# Pairing a minibinder with the strands of a Halarcobacter anaerophilus protein

An exposed β-strand poses two chemical problems at once: its backbone needs hydrogen-bond partners, and its nonpolar side chains need cover from water. This site, on an endonuclease/exonuclease/phosphatase family protein from Halarcobacter anaerophilus, offers two such strands to a 72-residue minibinder.

Target sequence, possibly a single domain: MKNKFKIATYNIWKDCGKFPQRIHQMPEFLKKLDCICLQEDFESDAFCSSDTINEVLQLEKTTLSIRKKKRNGIVSSSNLTILSKVKPNNIQQLIFDENKEDERGTLIVEITYHEKKILIVNTHLTNIDQKKE

Starting binder: EILRVRHGDVNVEIPTPEPIEVKKMDVYKEGGVVLIAIEDESGDLYIFVINKEKGKFEEFEVDPDALREYRQ

In silico complex, binder last:
């Protein structure tokens, strides 16, 4: 069936590793997807990982800003982001924890894909059921 | 509201704004990445994505017409 929904997920891992070089390399892998869910989408005054990726892809971006921190005088966040080919019909946001550094949440976008309503749910959870450590 | 999913070695609890009356469900797991596709009783599709594996990229294809009937 040609109505298969192509979706990917990428945990950006904030500003760790070979950052930001690895972020600049991502767009080629993403071109054929209908939707991309990003976790730990690092954003600061100087750099937004999802915007850098989306400069090439030019998808519709929806972001929930969470896990805000201040380090060495710099404010940053580790967002949940959904990039979709189709503009969302509706956006919902849930935040589960009042601790700003360990904020957990869910970002939900509703899209119409081939006349079907699809709700994309990008969640940052504590992994209680897989291992509690 | 909490959606509770137990499927093989996947056991997750996902907060939702409203209860979901699950009609069909498929669960995909690749290492620490879980995708749950649900068709509710109204025919709407939910795709839940959980990726706690830092730096991990995974892609999936979801066929809305091929989900399996869910039975409790």
């Amino acid at each position: 069936m040609k109505n298969k929904f192509k979706i990917a997920t990428y945990n950006i891992w904030k500003d760790c590793g070979k950052f930001p070089q690895r972020i600049h390399q991502m767009p080629e892998f993403l071109k054929k997807l209908d939707c991309i869910c990003l976790q730990e989408d690092f954003e600061s005054d100087a750099f937004c990982s999802s915007d850098t990726i989306n400069e090439v892809l030019q998808l519709e971006k929806t972001t929930l800003s969470i896990r805000k921190k201040k380090r060495n005088g710099i404010v940053s966040s580790s967002n949940l982001t959904i990039l979709s080919k189709v503009k969302p019909n509706n956006i919902q946001q849930l935040i589960f924890d009042e601790n700003k550094e360990d904020e957990r949440g869910t970002l939900i976008v509703e899209i119409t894909y081939h006349e079907k309503k699809i709700l994309i749910v990008n969640t940052h959870l504590t992994n209680i059921d897989q291992k509690k450590e | 509201e909490i959606l509770r999913v137990r499927h093989g070695d996947v056991n997750v609890e996902i907060p939702t704004p409203e209860p979901i009356e699950v009609k069909k469900m498929d669960v995909y797991k690749e290492g620490g990445v879980v995708l749950i596709a649900i068709e509710d009783e109204s025919g709407d599709l939910y795709i839940f994505v959980i990726n706690k594996e830092k730096g991990k990229f995974e892609e999936f294809e979801v066929d809305p017409d091929a989900l399996r009937e869910y039975r409790q």

Binder strand 5 runs along target Lys117 to Thr123, and strand 6 along target Phe5 to Asn11. All structures and outcomes here are a model's predictions, plausible but untested by experiment. Changed residues always belong to the binder and their contact partners to the target. Changes carry forward only when a design outranks the best so far.

## Design 1

Ile14 goes to Leu, Pro15 to Leu, Thr16 to Phe and Tyr46 to Glu. Pro15 rests on target Phe96, and Tyr46 on Leu119. The design ranks lower than the start. Leu15 leaves Phe96 and binder Pro17 leaves Ile108, suggesting that strand 2 slips off a hydrophobic patch.

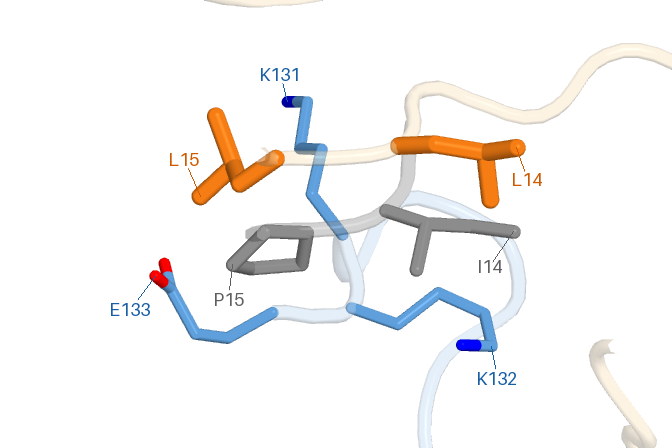
Pro15 to Leu and Ile14 to Leu, with the old binder overlaid on the new pose: old side chains gray, new orange, and target Lys131, Lys132 and Glu133 blue. Only one of the repeated predictions is pictured each time, with dashes for its possible hydrogen bonds; some don't hold up in repeat predictions, and the text doesn't count them.

## Design 2

Glu13 changes to Leu, Glu39 to Arg, Leu45 to Phe and Lys56 to Met. Leu45 pairs with the backbone of target Lys117 and Leu119, and Lys56 with Asn11. The ranking hardly moves. Phe45 drops the Lys117 bond, perhaps offset by a new salt bridge from binder Asp65 to Lys116.

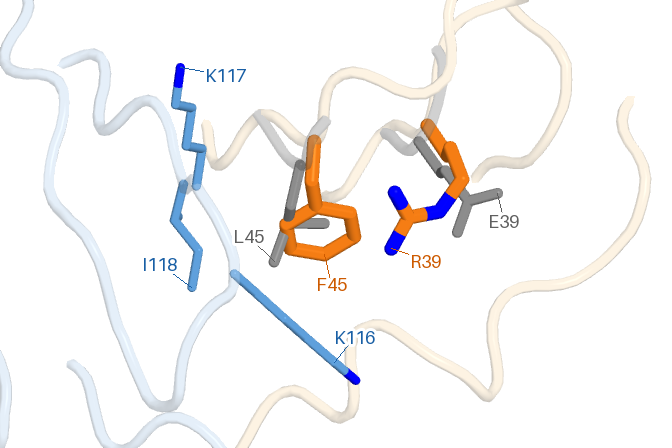
Leu45 to Phe and Glu39 to Arg beside target Lys116, Lys117 and Ile118.

## Design 3

Ile47, lying against target Phe5 and Ile118, goes to Lys, alongside Ile50 to Val, Phe60 to Tyr and Pro64 to Val. This ranks far lower, and the binder cannot be placed reliably. A charge buried among nonpolar residues is the likeliest cause, though it is not tested alone.

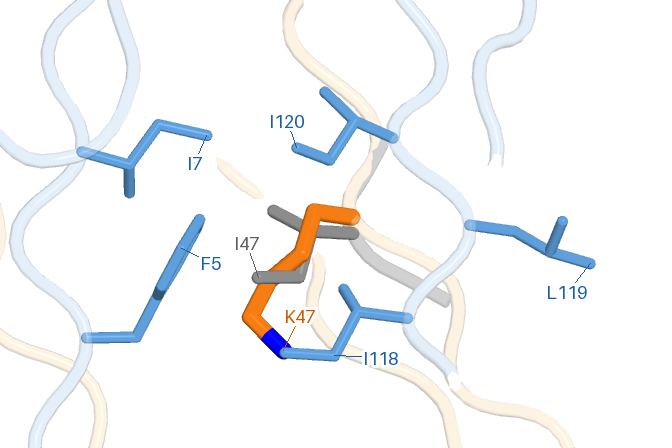
Ile47 to Lys among target Phe5, Ile7, Ile118 and Ile120.

## Design 4

Phe48 goes to Trp, Glu53 to Leu, Lys54 to Glu and Glu58 to Arg. Lys54 leans on target Trp13 and forms a salt bridge with Glu40. The combination ranks lower. Glu54 now puts one carboxylate beside another, and repulsion may contribute to binder Asn51 losing its hydrogen bond to Thr9.

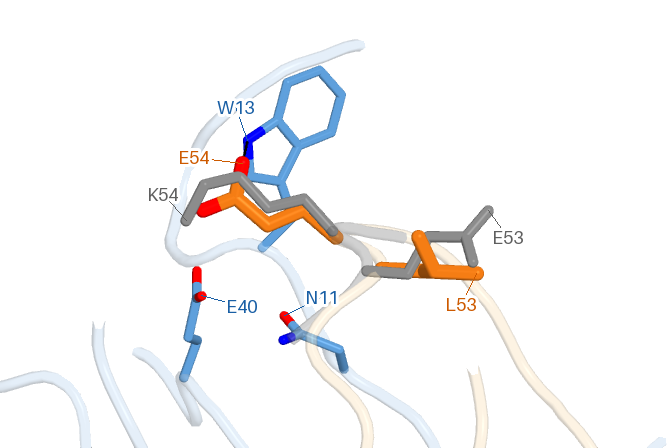
Lys54 to Glu and Glu53 to Leu near target Asn11, Trp13 and Glu40.

## Design 5

Binder Asn11 changes to Tyr, Val12 to Asn, Phe48 to Trp and Val62 to His. Phe48 covers target Val121, while Val62 pairs with Phe5. The result ranks lower. Both interactions survive and Trp48 adds a hydrogen bond to Thr123, so the contacts leave the drop unexplained.

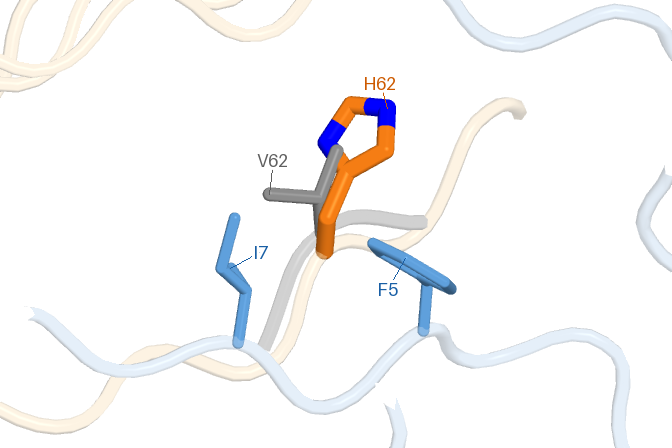
Val62 to His beside target Phe5 and Ile7.

## Design 6

Pro17 goes to Glu, Val49 to Phe, Glu58 to Asp and Glu59 to Pro. Val49 makes backbone bonds to target Val121 and Thr123, and Glu58 to Thr9. This design ranks far lower. All those bonds disappear, plausibly because a bulky ring and a mid-strand proline distort both pairing strands.

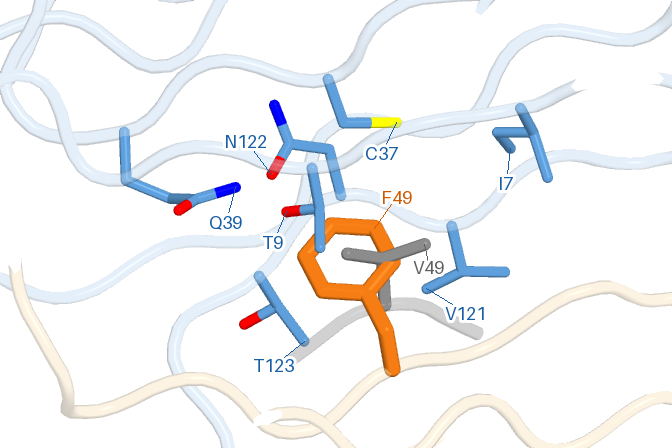
Val49 to Phe among target Thr9, Cys37, Val121 and Thr123.

## Design 7

Thr16 changes to Val, Lys52 to Leu, Lys54 to Pro and Glu58 to Pro. The lysines touch target Leu125 and Trp13, respectively, and Glu58 pairs with Thr9. The set ranks far lower. Pro58 has no amide hydrogen to donate, which probably breaks that pairing; binder Asn51 also lets go of Thr9.

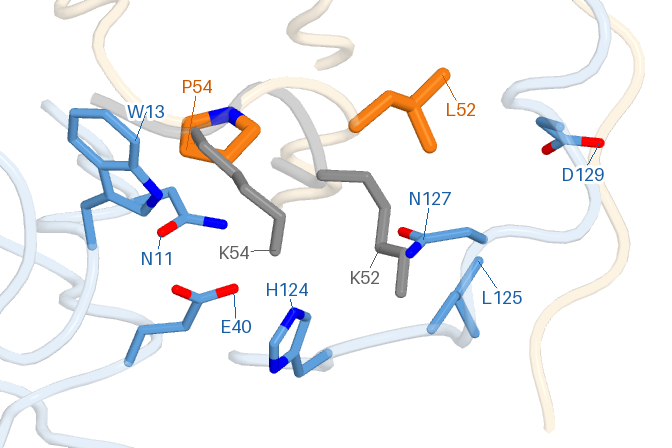
Lys52 to Leu and Lys54 to Pro near target Trp13, Glu40, Leu125 and Asp129.

## Design 8

Ile47 goes to Met, Val49 to Phe, Glu58 to Tyr and Asp65 to Arg. Ile47 meets target Phe5 and Ile118; Val49 sits against Thr9 and Cys37. The design ranks lower. Met47 and Phe49 reach more residues, but position 49 again loses its backbone bonds, as though the ring wedges the strands apart.

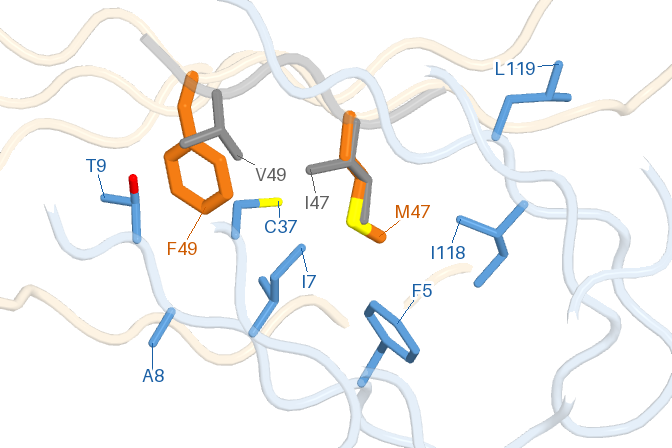
Ile47 to Met and Val49 to Phe among target Phe5, Ile7, Thr9 and Cys37.

## Design 9

Lys52, a loop residue against target Leu125, changes to Leu alone. This ranks higher and becomes the best design so far. Leu52 keeps the same partner, so the benefit may come from removing a charge beside a nonpolar side chain.

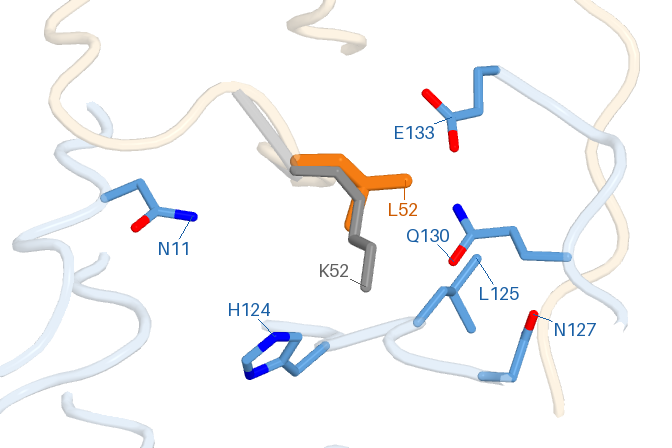
Lys52 to Leu near target His124, Leu125 and Asn127.

## Design 10

With Leu52 in place, Asp9 goes to Ser, Val49 to Glu, Asn51 to Ser and Glu59 to Gly. Val49 and Asn51 both contact target Thr9, and Glu59 touches Ala8 and Phe29. This ranks lower. Glu49 loses the backbone pairing and Ser51 the hydrogen bonds, probably reflecting a poorly accommodated charge and a shorter reach.

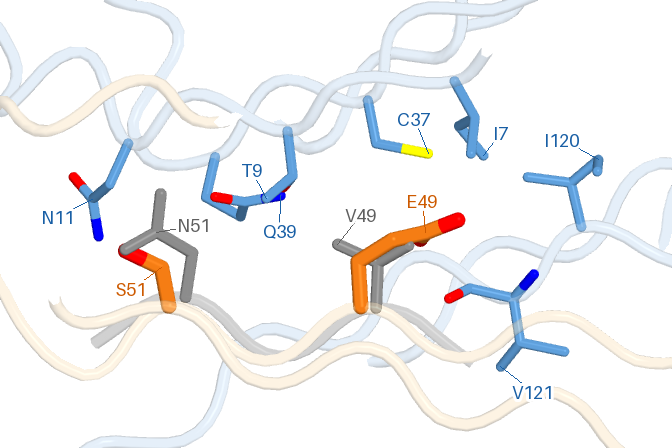
Val49 to Glu and Asn51 to Ser near target Thr9, Asn11, Cys37 and Gln39.

## Design 11

Glu58, backbone partner of target Thr9, changes to Ala. The ranking is essentially unchanged. Ala58 holds the same pairing, which suggests that the main chain does the work here.

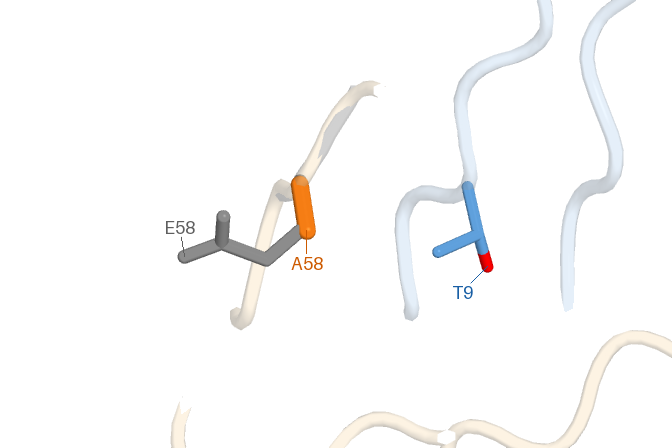
Glu58 to Ala opposite target Thr9.

## Design 12

Phe60, paired with the backbone of target Ile7, goes to Tyr. It ranks about level with the best design so far. The pairing persists, and the added hydroxyl finds no hydrogen-bond partner on the target.

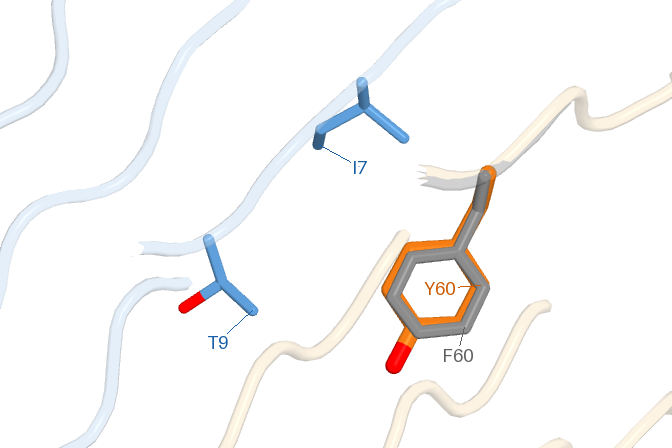
Phe60 to Tyr beside target Ile7 and Thr9.

## Design 13

Glu13 changes to Asp, Lys29 to Arg, Gly32 to Glu and Glu59 to Val. Only Glu59 has firm contacts, with target Ala8 and Phe29. The design ranks higher, and all four changes are kept. Val59 makes only glancing contact, but Arg29 and Glu32 both reach Ile128, so covering that loop residue may supply the gain.

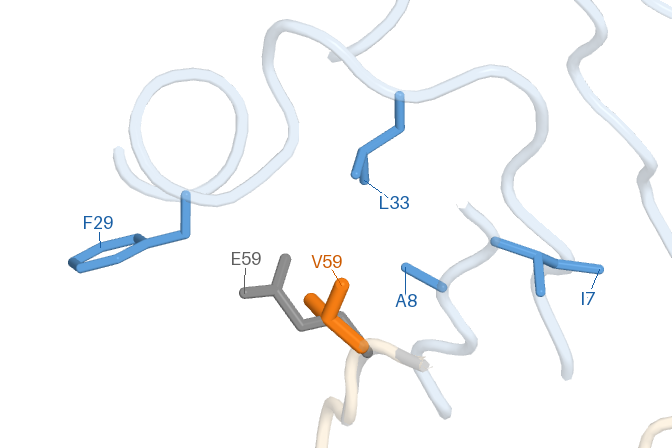
Glu59 to Val near target Ile7, Ala8, Phe29 and Leu33.

## Design 14

Ile14 goes to Leu, Tyr46 to Trp, Leu52 to Gln and Phe57 to Leu. Their partners include target Thr123, Leu119, Leu125 and Tyr10, respectively. The rank stays about the same. Trp46 extends to Val121 and Gln52 hydrogen-bonds to the Leu125 backbone, while Leu14 leaves Thr123; gains and losses may cancel.

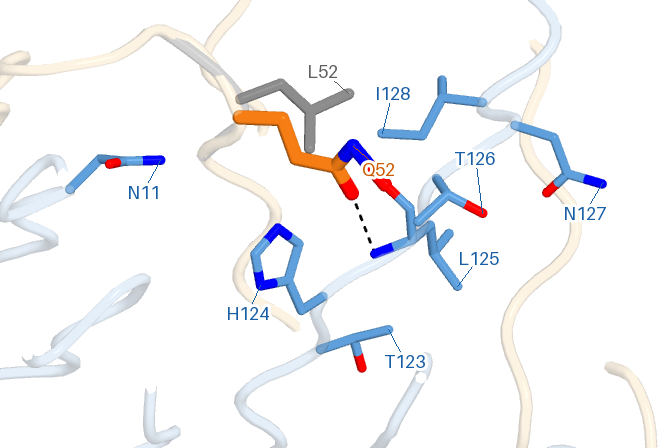
Leu52 to Gln near target His124, Leu125, Asn127 and Ile128.

## Design 15

Glu1 changes to Met, Tyr46 to Trp, Lys54 to Pro and Phe60 to Tyr. Tyr46 touches target Leu119, Lys54 meets Trp13 and Glu40, and Phe60 pairs with Ile7. Ranking higher, this becomes the best design so far. Trp46 spans Leu119 and Val121, Tyr60 settles against Ile7, and Pro54 keeps Trp13 without the salt bridge. Broader nonpolar cover may help, but no single change can take the credit.

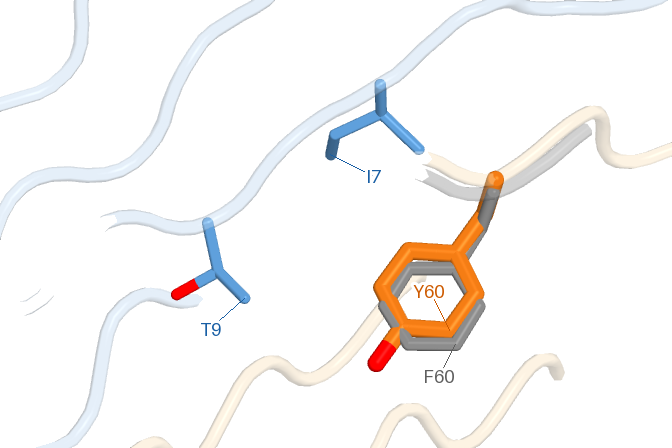
Phe60 to Tyr with target Ile7 and Thr9.

## Design 16

Arg4, on strand 1 and without a lasting target partner, goes to Phe. There is no real shift in rank. Phe4 finds no partner either, as expected outside the interface.

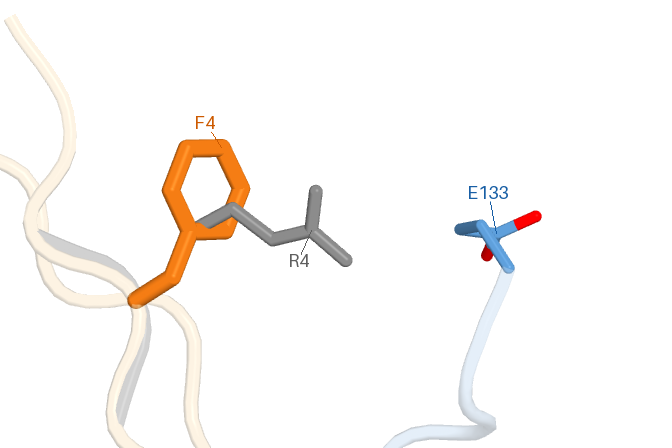
Arg4 to Phe, shown with target Glu133.

## Design 17

Arg29 goes to Trp, Leu45 to Lys, Phe48 to Leu and Asn51 to Ile. Arg29 forms a salt bridge with target Asp129, Leu45 pairs with Lys117 and Leu119, and Asn51 bonds to Thr9 and Asn11. This ranks far lower. Of those links only the Leu119 pairing remains, so the damage is probably shared among several changes.

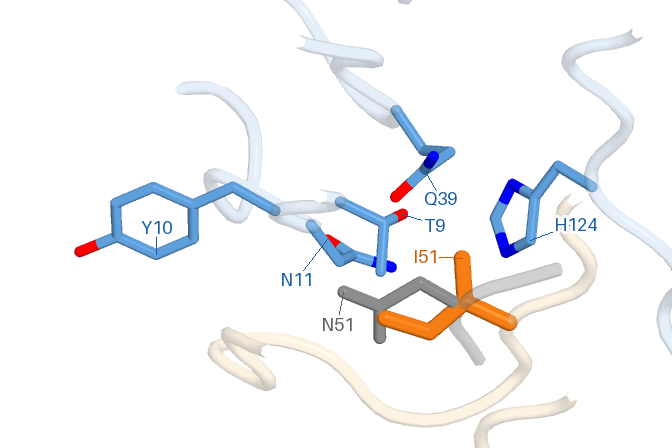
Asn51 to Ile among target Thr9, Asn11 and Gln39.

## Design 18

Leu45 changes to Met, Gly55 to Leu, Glu61 to Lys and Pro64 to Arg. Leu45 touches target Ile118, Gly55 pairs with Asn11, Glu61 lies against Lys4 and Lys6, and Pro64 against Lys116. The design ranks far lower, with no dependable bound arrangement. Positive charges beside lysines, or crowding where glycine sat, could be responsible.

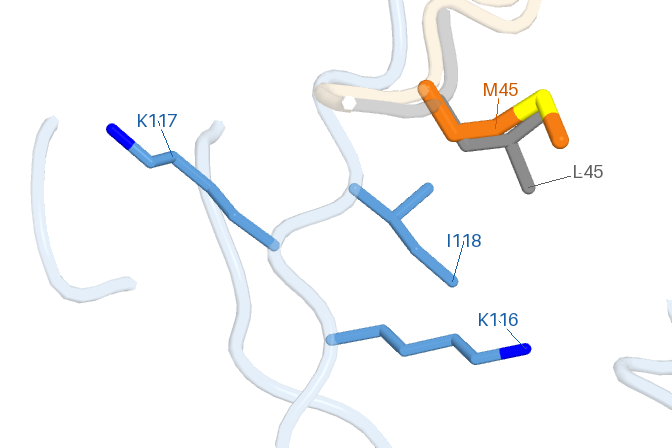
Leu45 to Met beside target Lys116, Lys117 and Ile118.

## Design 19

Ile14, which only grazes target Thr123 and Leu125, goes to Ser. This single change ranks far lower. Binder Pro15 loses Phe96, and binder Asn11 its backbone bond to Ile128. A hydrophobic residue here probably holds strand 2 in position, consistent with leucine being tolerated in design 14.

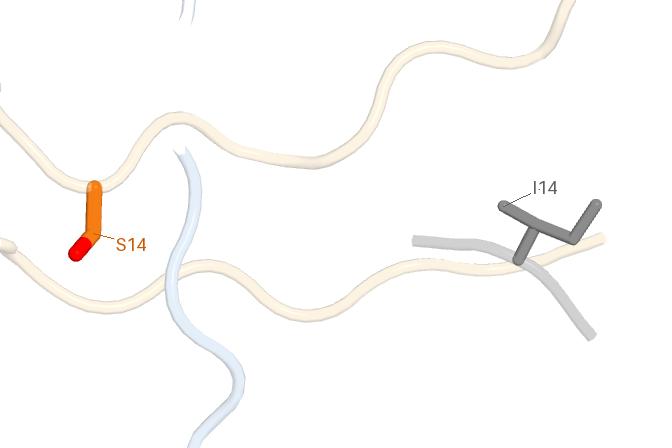
Ile14 to Ser, with the old binder overlaid on the new pose.

## What this target wants

Design 15 is the best overall, ranking far higher than the start with a confidently predicted interface. It carries Leu52 from design 9; Asp13, Arg29, Glu32 and Val59 from design 13; and its own Met1, Trp46, Pro54 and Tyr60.

Final binder: MILRVRHGDVNVDIPTPEPIEVKKMDVYREGEVVLIAIEDESGDLWIFVINLEPGKFEVYEVDPDALREYRQ

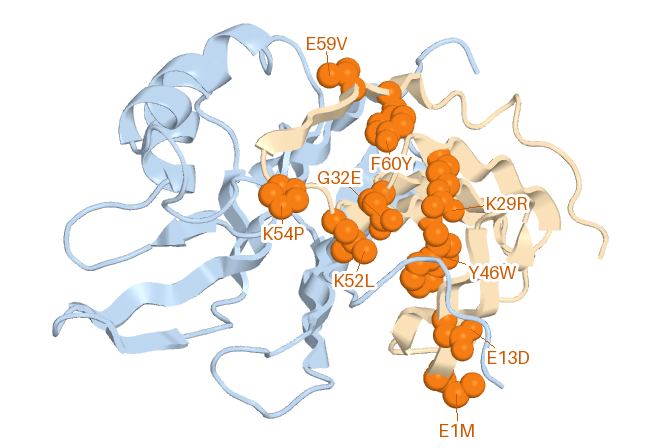
The final complex, with the target pale blue, the binder pale orange and side chains that differ from the start as orange spheres.

The predictions favor intact backbone pairing through binder positions 45, 47 and 49 on one strand and 55, 56, 58, 60 and 62 on the other. They favor nonpolar Ile47 against target Phe5 and Ile118, compact Val49, hydrogen-bonding Asn51 at target Thr9, and an uncharged residue at 52. Around that core, the preferred design has aromatics at 46 and 60, side chains at 29 and 32 long enough to reach target Ile128, and hydrophobic support at 14.

The clearest thing to avoid is serine at 14. Designs with several changes also argue against charge at 47 or 49, bulk at 49 or 55, proline at 58 or 59, and like charges facing target Glu40 or its lysines. Extra side-chain contact does not appear to repay lost strand pairing.